A glutamate, carrying a negative charge, sits among the leucine, phenylalanine and isoleucine side chains of a helical surface on our target, a peptidyl-tRNA hydrolase from ecological metagenomes. What should a nanobody offer such a mixed site? The structures here are computed, as is every verdict on whether binding rises, falls or holds steady; nothing is measured.

The target: MTNIGPGKTGVVESDTSPVLYILMRTDLASMNAGKGHAQASHASNAFWKHVSDKYLNHSADVDVLFGEEIEDLVNQWRFETPQGFGTVLVLGVNEIEMRTAVDVADKVGYVSGVVHDPTYPLVDGDFCHFIPLDTCGYIFGDKNDPLLGAVVGNFNLHP

The starting nanobody, numbered sequentially along its chain: EVQLVESGGGLVQPGGSLRLSCAASGFTISDYSMAWFRQAPGKEREFVAESLFDDLTIYGASVVGRFTMSRDDSKNTVYLQMNSLRAEDTAVYYCAARLGWNLLAGYDYWGQGTLVTVSS

The two are predicted to dock like this:
Amino acid sequence: MTNIGPGKTGVVESDTSPVLYILMRTDLASMNAGKGHAQASHASNAFWKHVSDKYLNHSADVDVLFGEEIEDLVNQWRFETPQGFGTVLVLGVNEIEMRTAVDVADKVGYVSGVVHDPTYPLVDGDFCHFIPLDTCGYIFGDKNDPLLGAVVGNFNLHP
Amino acid sequence: EVQLVESGGGLVQPGGSLRLSCAASGFTISDYSMAWFRQAPGKEREFVAESLFDDLTIYGASVVGRFTMSRDDSKNTVYLQMNSLRAEDTAVYYCAARLGWNLLAGYDYWGQGTLVTVSS
């Protein structure tokens, strides 16, 4: 965070550090490492679909909250690499933590959502059930924003 | 001219309470996200609380459950009620403001701060 002195008006130029947080559930006994990797991939795709659908066609949609700022931050993020992805951090959460953090992030105006897998495999004895399940969440913002830090700051990196 | 003026700081015993005020002039707080930060000697500035324009309040982990932020639009003032104070709450407390749409660019206005000392 840039040092901003007391008693002065102004935004001091600071580095922005776009980050995609993935809030991966650790309270699902059925979620092994392979399933977790698949769900993280779903979160990345859901994030990109969310951004593409809502923010990257902003010229005609003046109702989008923070549209230009989010588009700029997303562009900074996706141009961190030639393959179009930026920094991703995967955090371990339980279901309540996931839902609360995503709900708060949405109300604040961050790009966020819950990943719904309509066919999540759940093994029960001799049977495999395919159930709809909310497996992880995503929150995108500037890592240097203290508010984003407060939303996700108590979560540990996913093991 | 935009000003944020904090008041209410002072010396208090551990377990005690204080209420800080931040009076704004030159703008209407209803259009802004209002925040409290603190800085203890030798430490980085720490997020304390932010009251967003949609009645949502976010607290830092070190103060959640002990501090309550509120606003009074008729007085153009925000408050920080600090309960169950601890020695580690000793700091200069700063009020800050940003437009709601400016969540990605930091805070536009800062006050001069008010000192809170929690002495055992």
């Amino acid at each position: 965070m840039t040092n901003i002195g007391p008693g002065k008006t102004g935004v001091v130029e600071s580095d922005t550090s776009p980050v995609l947080y993935i809030l991966m559930r650790t309270d699902l006994a059925s979620m092994n490492a392979g399933k977790g990797h698949a769900q993280a991939s779903h979160a990345s795709n859901a994030f990109w679909k969310h951004v593409s659908d809502k923010y990257l066609n902003h010229s005609a949609d003046v109702d989008v909250l923070f549209g230009e700022e989010i588009e700029d931050l997303v562009n900074q993020w996706r141009f961190e690499t030639p393959q179009g992805f930026g920094t991703v951090l995967v955090l371990g959460v339980n279901e309540i933590e996931m839902r609360t953090a995503v709900d708060v992030a949405d109300k604040v105006g961050y790009v966020s959502g819950v990943v719904h897998d309509p066919t999540y495999p759940l093994v029960d004895g001799d049977f495999c059930h395919f159930i709809p399940l909310d497996t992880c969440g995503y929150i995108f913002g500037d890592k240097n924003d203290p508010l984003l830090g407060a939303v996700v700051g108590n979560f540990n990196l996913h093991p | 001219e935009v000003q944020l003026v904090e008041s209410g700081g002072g010396l208090v015993q551990p377990g005690g309470s204080l209420r800080l005020s931040c009076a704004a002039s030159g703008f209407t707080i209803s259009d802004y996200s209002m925040a409290w930060f603190r800085q203890a000697p030798g430490k980085e500035r720490e997020f304390v609380a932010e009251s967003l324009f949609d009645d949502l309040t976010i607290y830092g982990a070190s103060v959640v459950g002990r501090f309550t932020m509120s606003r009074d639009d008729s007085k153009n003032t925000v408050y920080l009620q600090m309960n169950s104070l601890r020695a580690e709450d000793t700091a200069v407390y700063y009020c800050a403001a940003r437009l709601g749409w400016n969540l990605l660019a930091g805070y536009d206005y800062w006050g001069q701060g008010t000192l809170v000392t929690v002495s055992s």

That glutamate is the target's Glu69. At the start, the nanobody's CDR3 rests against it and the nearby Phe66, Ile70, Leu73 and Val108, while its Arg98 pairs with the target's Asp145. CDR2 and two framework phenylalanines cover the target's Val108, Pro146, Leu147 and Ala150. All mutations are in the nanobody, and each mutant is made from the current lead and compared with it.

How does a mutant with Asn102→Arg and Ala105→Gly bind? Both lie in CDR3, where Asn102 grazes the target's Phe66 and Ala105 has no steady partner. It is predicted to bind more tightly and becomes the current lead. The nanobody shifts, Arg102 forms a salt bridge with Glu69, and framework Phe47 reaches the target's Leu147. Gly105 makes no steady contact. Pairing opposite charges probably helps, though the two mutations share the credit.

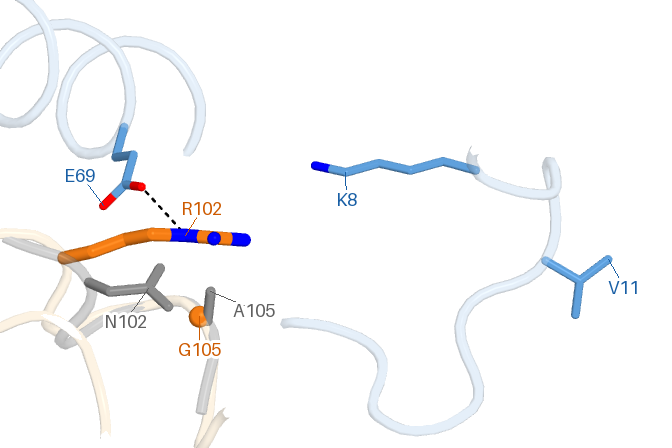
Asn102→Arg and Ala105→Gly, with old side chains in gray, new ones in orange, and the target's Lys8, Val11 and Glu69 in blue. Throughout, dashed lines are the polar contacts of just the one model drawn; the discussion ignores those that don't recur across predictions.

Should Gly106→Arg, at a CDR3 position with no steady target contact, count as a gain of binding? Yes, by prediction, and it is kept. The arginine has no steady partner either, but the pose shifts: the backbone of neighboring Gly105 hydrogen-bonds to the target's Asp142, while the nanobody's Leu104 slips off Glu69. The benefit may be indirect, through the shape of the loop.

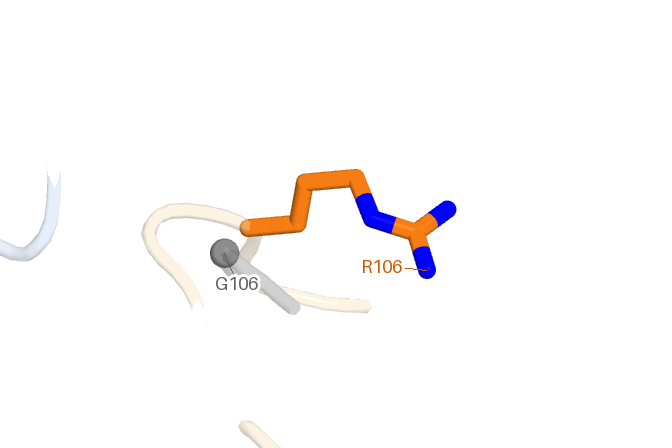
Gly106→Arg, with no target residue near enough to draw.

Does Leu104→Thr improve the fit, given that this CDR3 leucine now only brushes the target's Thr16, Leu73, Asp142 and Asp145? Yes, predicted binding improves, and the mutation stays. Thr104 rests against Thr16 and hydrogen-bonds to Glu69 through its backbone, while the nanobody's Leu103 gains contact with Phe66. A small polar residue seems to suit these largely polar surroundings.

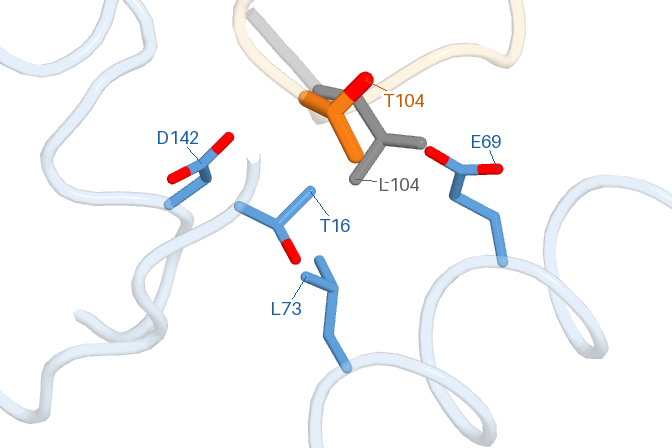
Leu104→Thr beside the target's Thr16, Glu69, Leu73 and Asp142.

Next door, Leu103 touches the target's Phe66, Glu69, Ile70 and Tyr110 and makes a backbone hydrogen bond to Glu69. Is Leu103→Tyr a tighter or a looser binder? Looser, the prediction says, so leucine stays. The tyrosine keeps only Ile70 and Tyr110, and both positions 103 and 104 lose their backbone bonds to Glu69. The ring is probably too bulky to let the loop sit close.

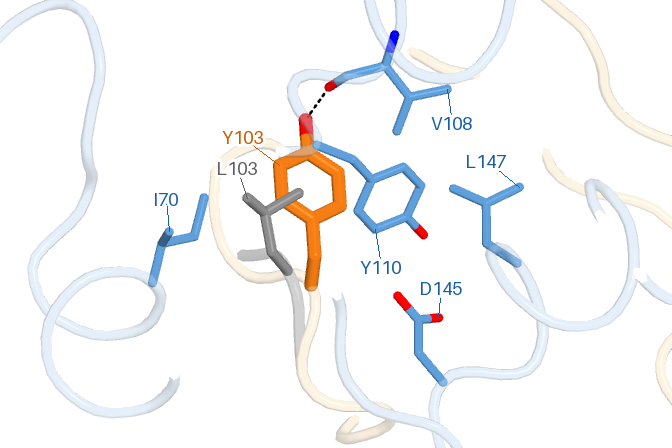
Leu103→Tyr, with the old binder laid onto the new pose, near the target's Ile70, Val108 and Tyr110.

How does binding compare when Leu103→Val, at that same spot, comes with Ile58→Val in CDR2, where the isoleucine lies against the target's Leu147? It is predicted to be tighter, and both mutations are carried forward. Val103 retains all the leucine's contacts, and Val58 touches Ala150 as well as Leu147. The Arg102 salt bridge, which had lapsed, returns, and Thr104 now packs against Glu69 and bonds to it through its side chain instead of its backbone. Shorter side chains may let the surfaces settle together, but neither mutation is tested alone.

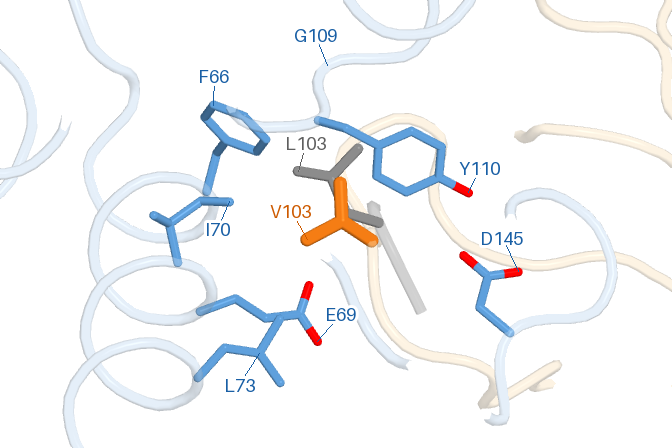
Leu103→Val among the target's Phe66, Glu69, Ile70 and Tyr110.

Is the pair Tyr59→Ile and Gly105→Pro a gain of binding? Tyr59, in CDR2, just reaches the target's Ala150, and Gly105 supplies the backbone bond to Asp142. No, the predicted loss is large, and both are dropped. Ile59 is as marginal as the tyrosine. Pro105 meets the target's Asp142, Asn144 and Asp145, but the hydrogen bond disappears, and the nanobody's Arg98, Trp101 and Thr104 each lose a packing contact, despite new contacts elsewhere with the target's Val11 and Val12. Proline, which stiffens a loop and has no backbone NH to donate, is the likelier culprit, though it is not isolated.

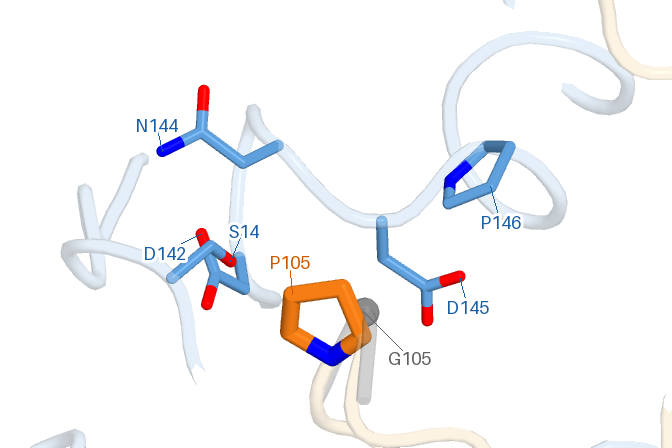
Gly105→Pro beside the target's Asp142, Asn144 and Asp145.

Do Val103→Leu and Thr104→Leu improve complementarity? They restore the starting residues where valine sits against the target's Phe66, Ile70 and Tyr110, threonine against Thr16 and Asp142, and both bond to Glu69. No, predicted binding worsens, and the current lead stands. Leu103 moves to the target's Val108, Gly109 and Tyr110, Leu104 touches only Leu73, and neither bonds to Glu69. Two longer side chains together apparently displace the loop.

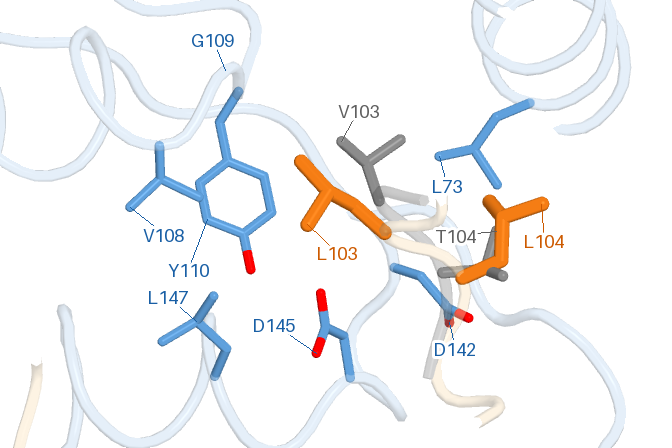
Val103→Leu and Thr104→Leu near the target's Leu73, Val108, Gly109 and Tyr110.

Is Thr104→Tyr tighter or looser, when it replaces the hydroxyl bonded to Glu69 with one on a long aromatic arm? Looser by prediction, and it is discarded. The tyrosine reaches the target's Pro6, Thr16, Glu69 and Leu73, but the hydrogen bond is gone. The pose shifts, and the nanobody's Trp101 leaves Leu65 and Glu69. As with leucine here, extra bulk seems a poor substitute for a short polar side chain.

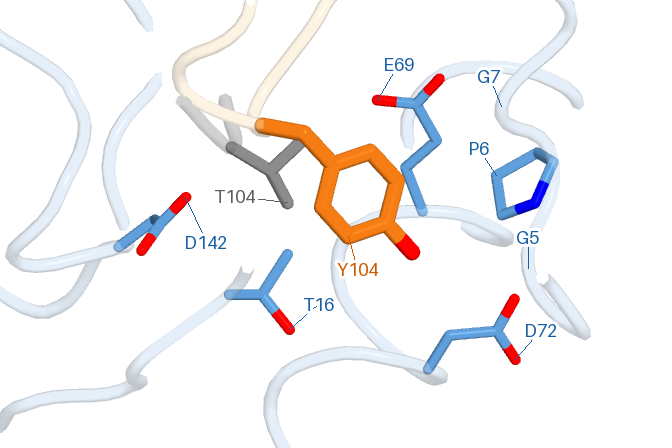
Thr104→Tyr near the target's Pro6, Thr16 and Glu69.

How does Thr57→Ile bind, given that this CDR2 threonine has no steady contact with the target? About as well as the current lead, according to the prediction, so it is not adopted. The isoleucine finds no partner either, which probably explains the indifference.

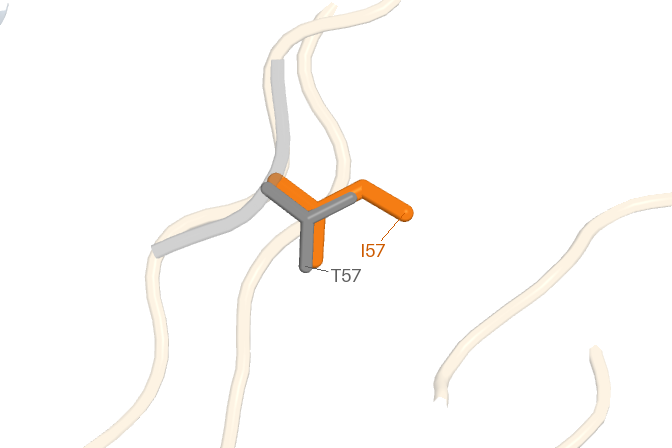
Thr57→Ile, with no target residue within drawing range.

Should Arg102→Tyr, which replaces the salt-bridge partner of Glu69, be considered a gain? No, it is predicted to lose binding, and arginine stays. Tyr102 makes no steady contact, and neighboring Val103 loses both its backbone bond to Glu69 and its contact with the target's Ile70. The charge pair may help hold the adjoining loop in place.

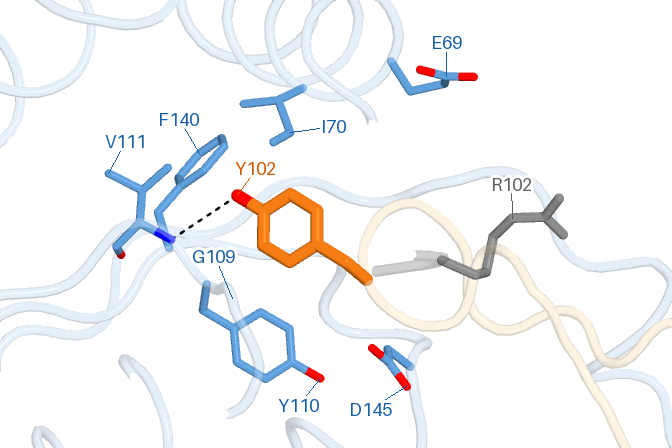
Arg102→Tyr with the target's Glu69, Ile70 and Tyr110.

Does Arg102→Leu fit better, offering an aliphatic side chain in place of that same salt bridge? No, modelled binding worsens, and it is set aside. Leu102 does lie against Glu69, but it cannot complement the charge, and the nanobody's Trp101 and Val103 both lose hold of that glutamate. Contact alone appears insufficient.

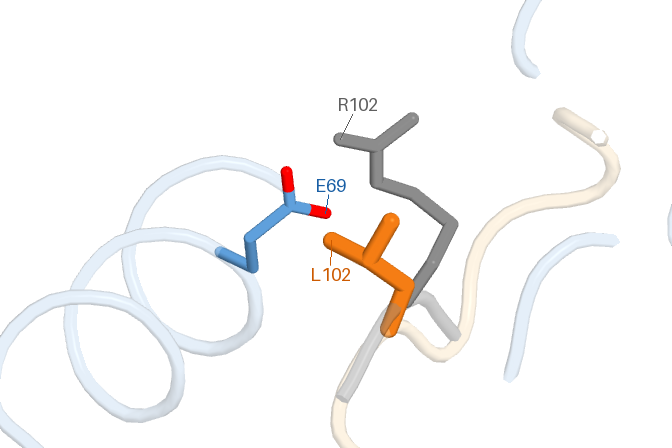
Arg102→Leu beside the target's Glu69.

Back in CDR2, Val58 covers the target's Leu147 and Ala150. Is Val58→Phe tighter or looser? Neither: predicted affinity is about the same, and valine remains. The ring adds the target's Val104 and Val108, but the nanobody's Phe47 loses Ala150 and its Leu56 loses Lys107. The backbone bond to Glu69 passes from Val103 to Thr104. This hydrophobic patch seems to have room for a ring, with gains and losses cancelling.

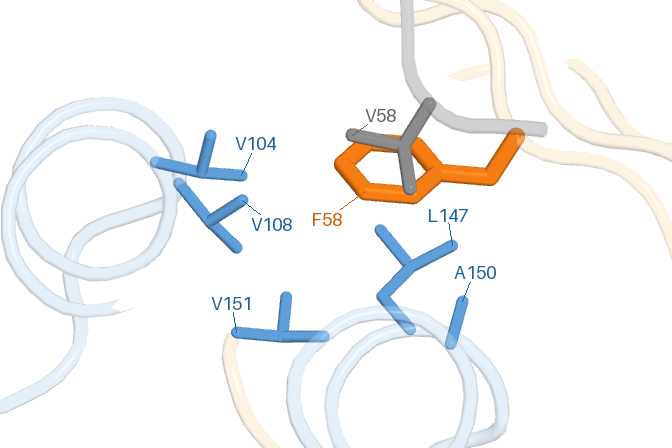
Val58→Phe among the target's Val104, Val108, Leu147 and Ala150.

How does a mutant combining Leu52→Phe with Arg102→Tyr bind? Leu52, in CDR2, touches the target's Val108, while Arg102 pairs with Glu69. It is predicted to bind far more weakly and is rejected. In a shifted pose, Phe52 adds Leu147 and Tyr102 finds Phe66 and Val108, but the salt bridge and Val103's backbone bond are lost. Since Arg102→Tyr alone costs less, Phe52 appears to add to the damage, at least in this combination.

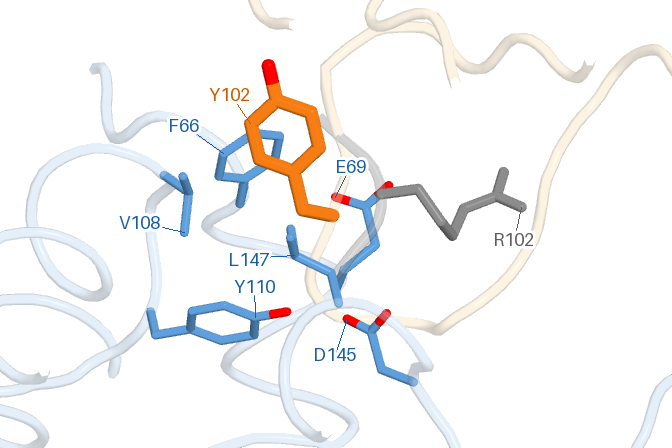
Arg102→Tyr in the double mutant, near the target's Phe66, Glu69 and Val108.

Is Arg98→Ser with Tyr107→Arg a gain of binding? At the two ends of CDR3, Arg98 pairs with the target's Asp145 and touches Leu147, and Tyr107 rests on Pro146. No, the prediction is far worse, and neither is kept. No reliable pose emerges, so we cannot read new contacts. Removing a salt bridge and an aromatic contact together plausibly unseats the loop, but the blame cannot be divided.

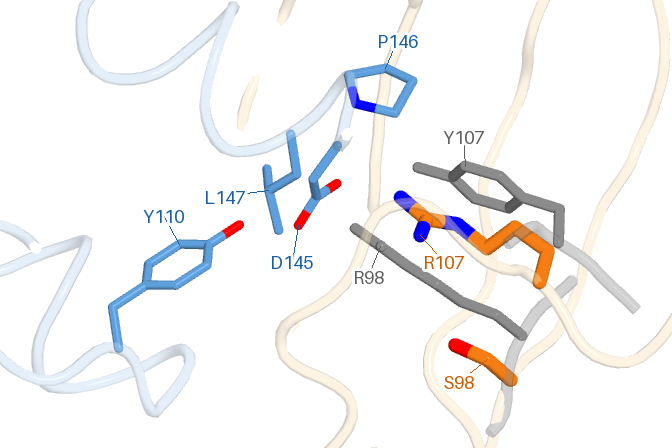
Arg98→Ser and Tyr107→Arg near the target's Asp145, Pro146 and Leu147.

Does Arg102→Gly improve the fit by removing the side chain that pairs with Glu69 altogether? No, predicted binding falls sharply, and the current lead is unchanged. The pose shifts, Gly102 merely skims the target's Tyr110 and Asp145, and the nanobody's Val103 loses Tyr110 and its bond to Glu69. Added flexibility may compound the loss of charge.

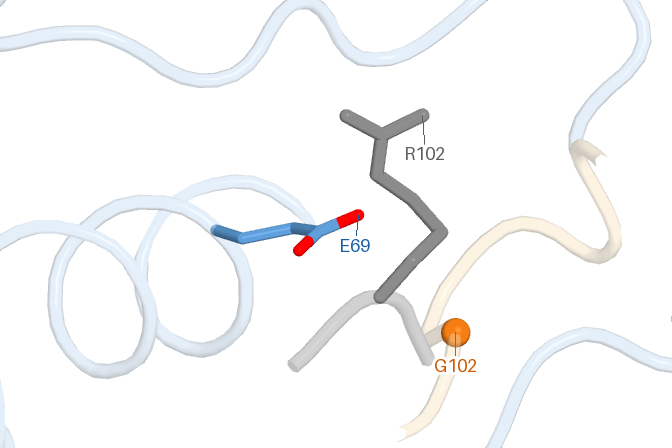
Arg102→Gly with the target's Glu69.

The best design overall therefore carries Ile58→Val, Asn102→Arg, Leu103→Val, Thr in place of Leu104, Ala105→Gly and Gly106→Arg. It is predicted to bind far better than the starting nanobody, through a confidently modelled interface.

Its sequence: EVQLVESGGGLVQPGGSLRLSCAASGFTISDYSMAWFRQAPGKEREFVAESLFDDLTVYGASVVGRFTMSRDDSKNTVYLQMNSLRAEDTAVYYCAARLGWRVTGRYDYWGQGTLVTVSS

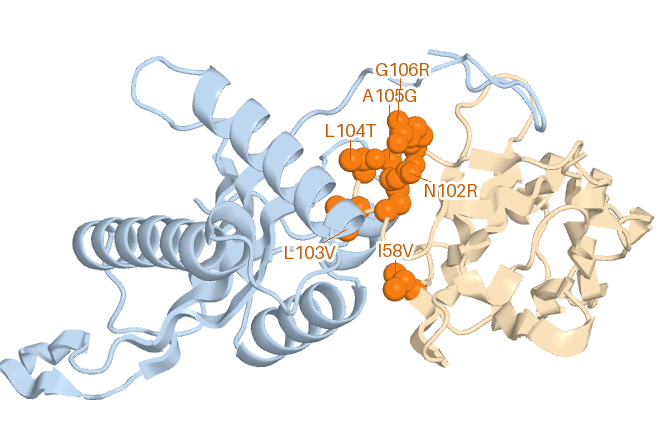
The whole final complex, with the target in pale blue, the nanobody in pale orange, and side chains that differ from the start as orange spheres.

So what does this target want? The predictions favor a CDR3 gathered around the target's Glu69: arginine at 102 for the salt bridge, a compact hydrophobic residue at 103 whose backbone can bond to the glutamate, and a small hydroxyl-bearing residue at 104, with Trp101 covering the target's Leu65 and Phe66. They also favor Gly105, whose backbone bonds to Asp142, and Arg106, which seems to act indirectly. The nanobody's Arg98 and Tyr107, facing Asp145 and Pro146, look worth preserving, although they are tested only together.

The target's Val108, Pro146, Leu147 and Ala150 suit hydrophobic partners from the framework and CDR2, where valine and phenylalanine at 58 do about equally well. The predictions argue against uncharged replacements at 102, bulky rings at 103 or 104, and probably proline at 105. Above all, they disfavor adding hydrophobic contact at the expense of the bonds to Glu69.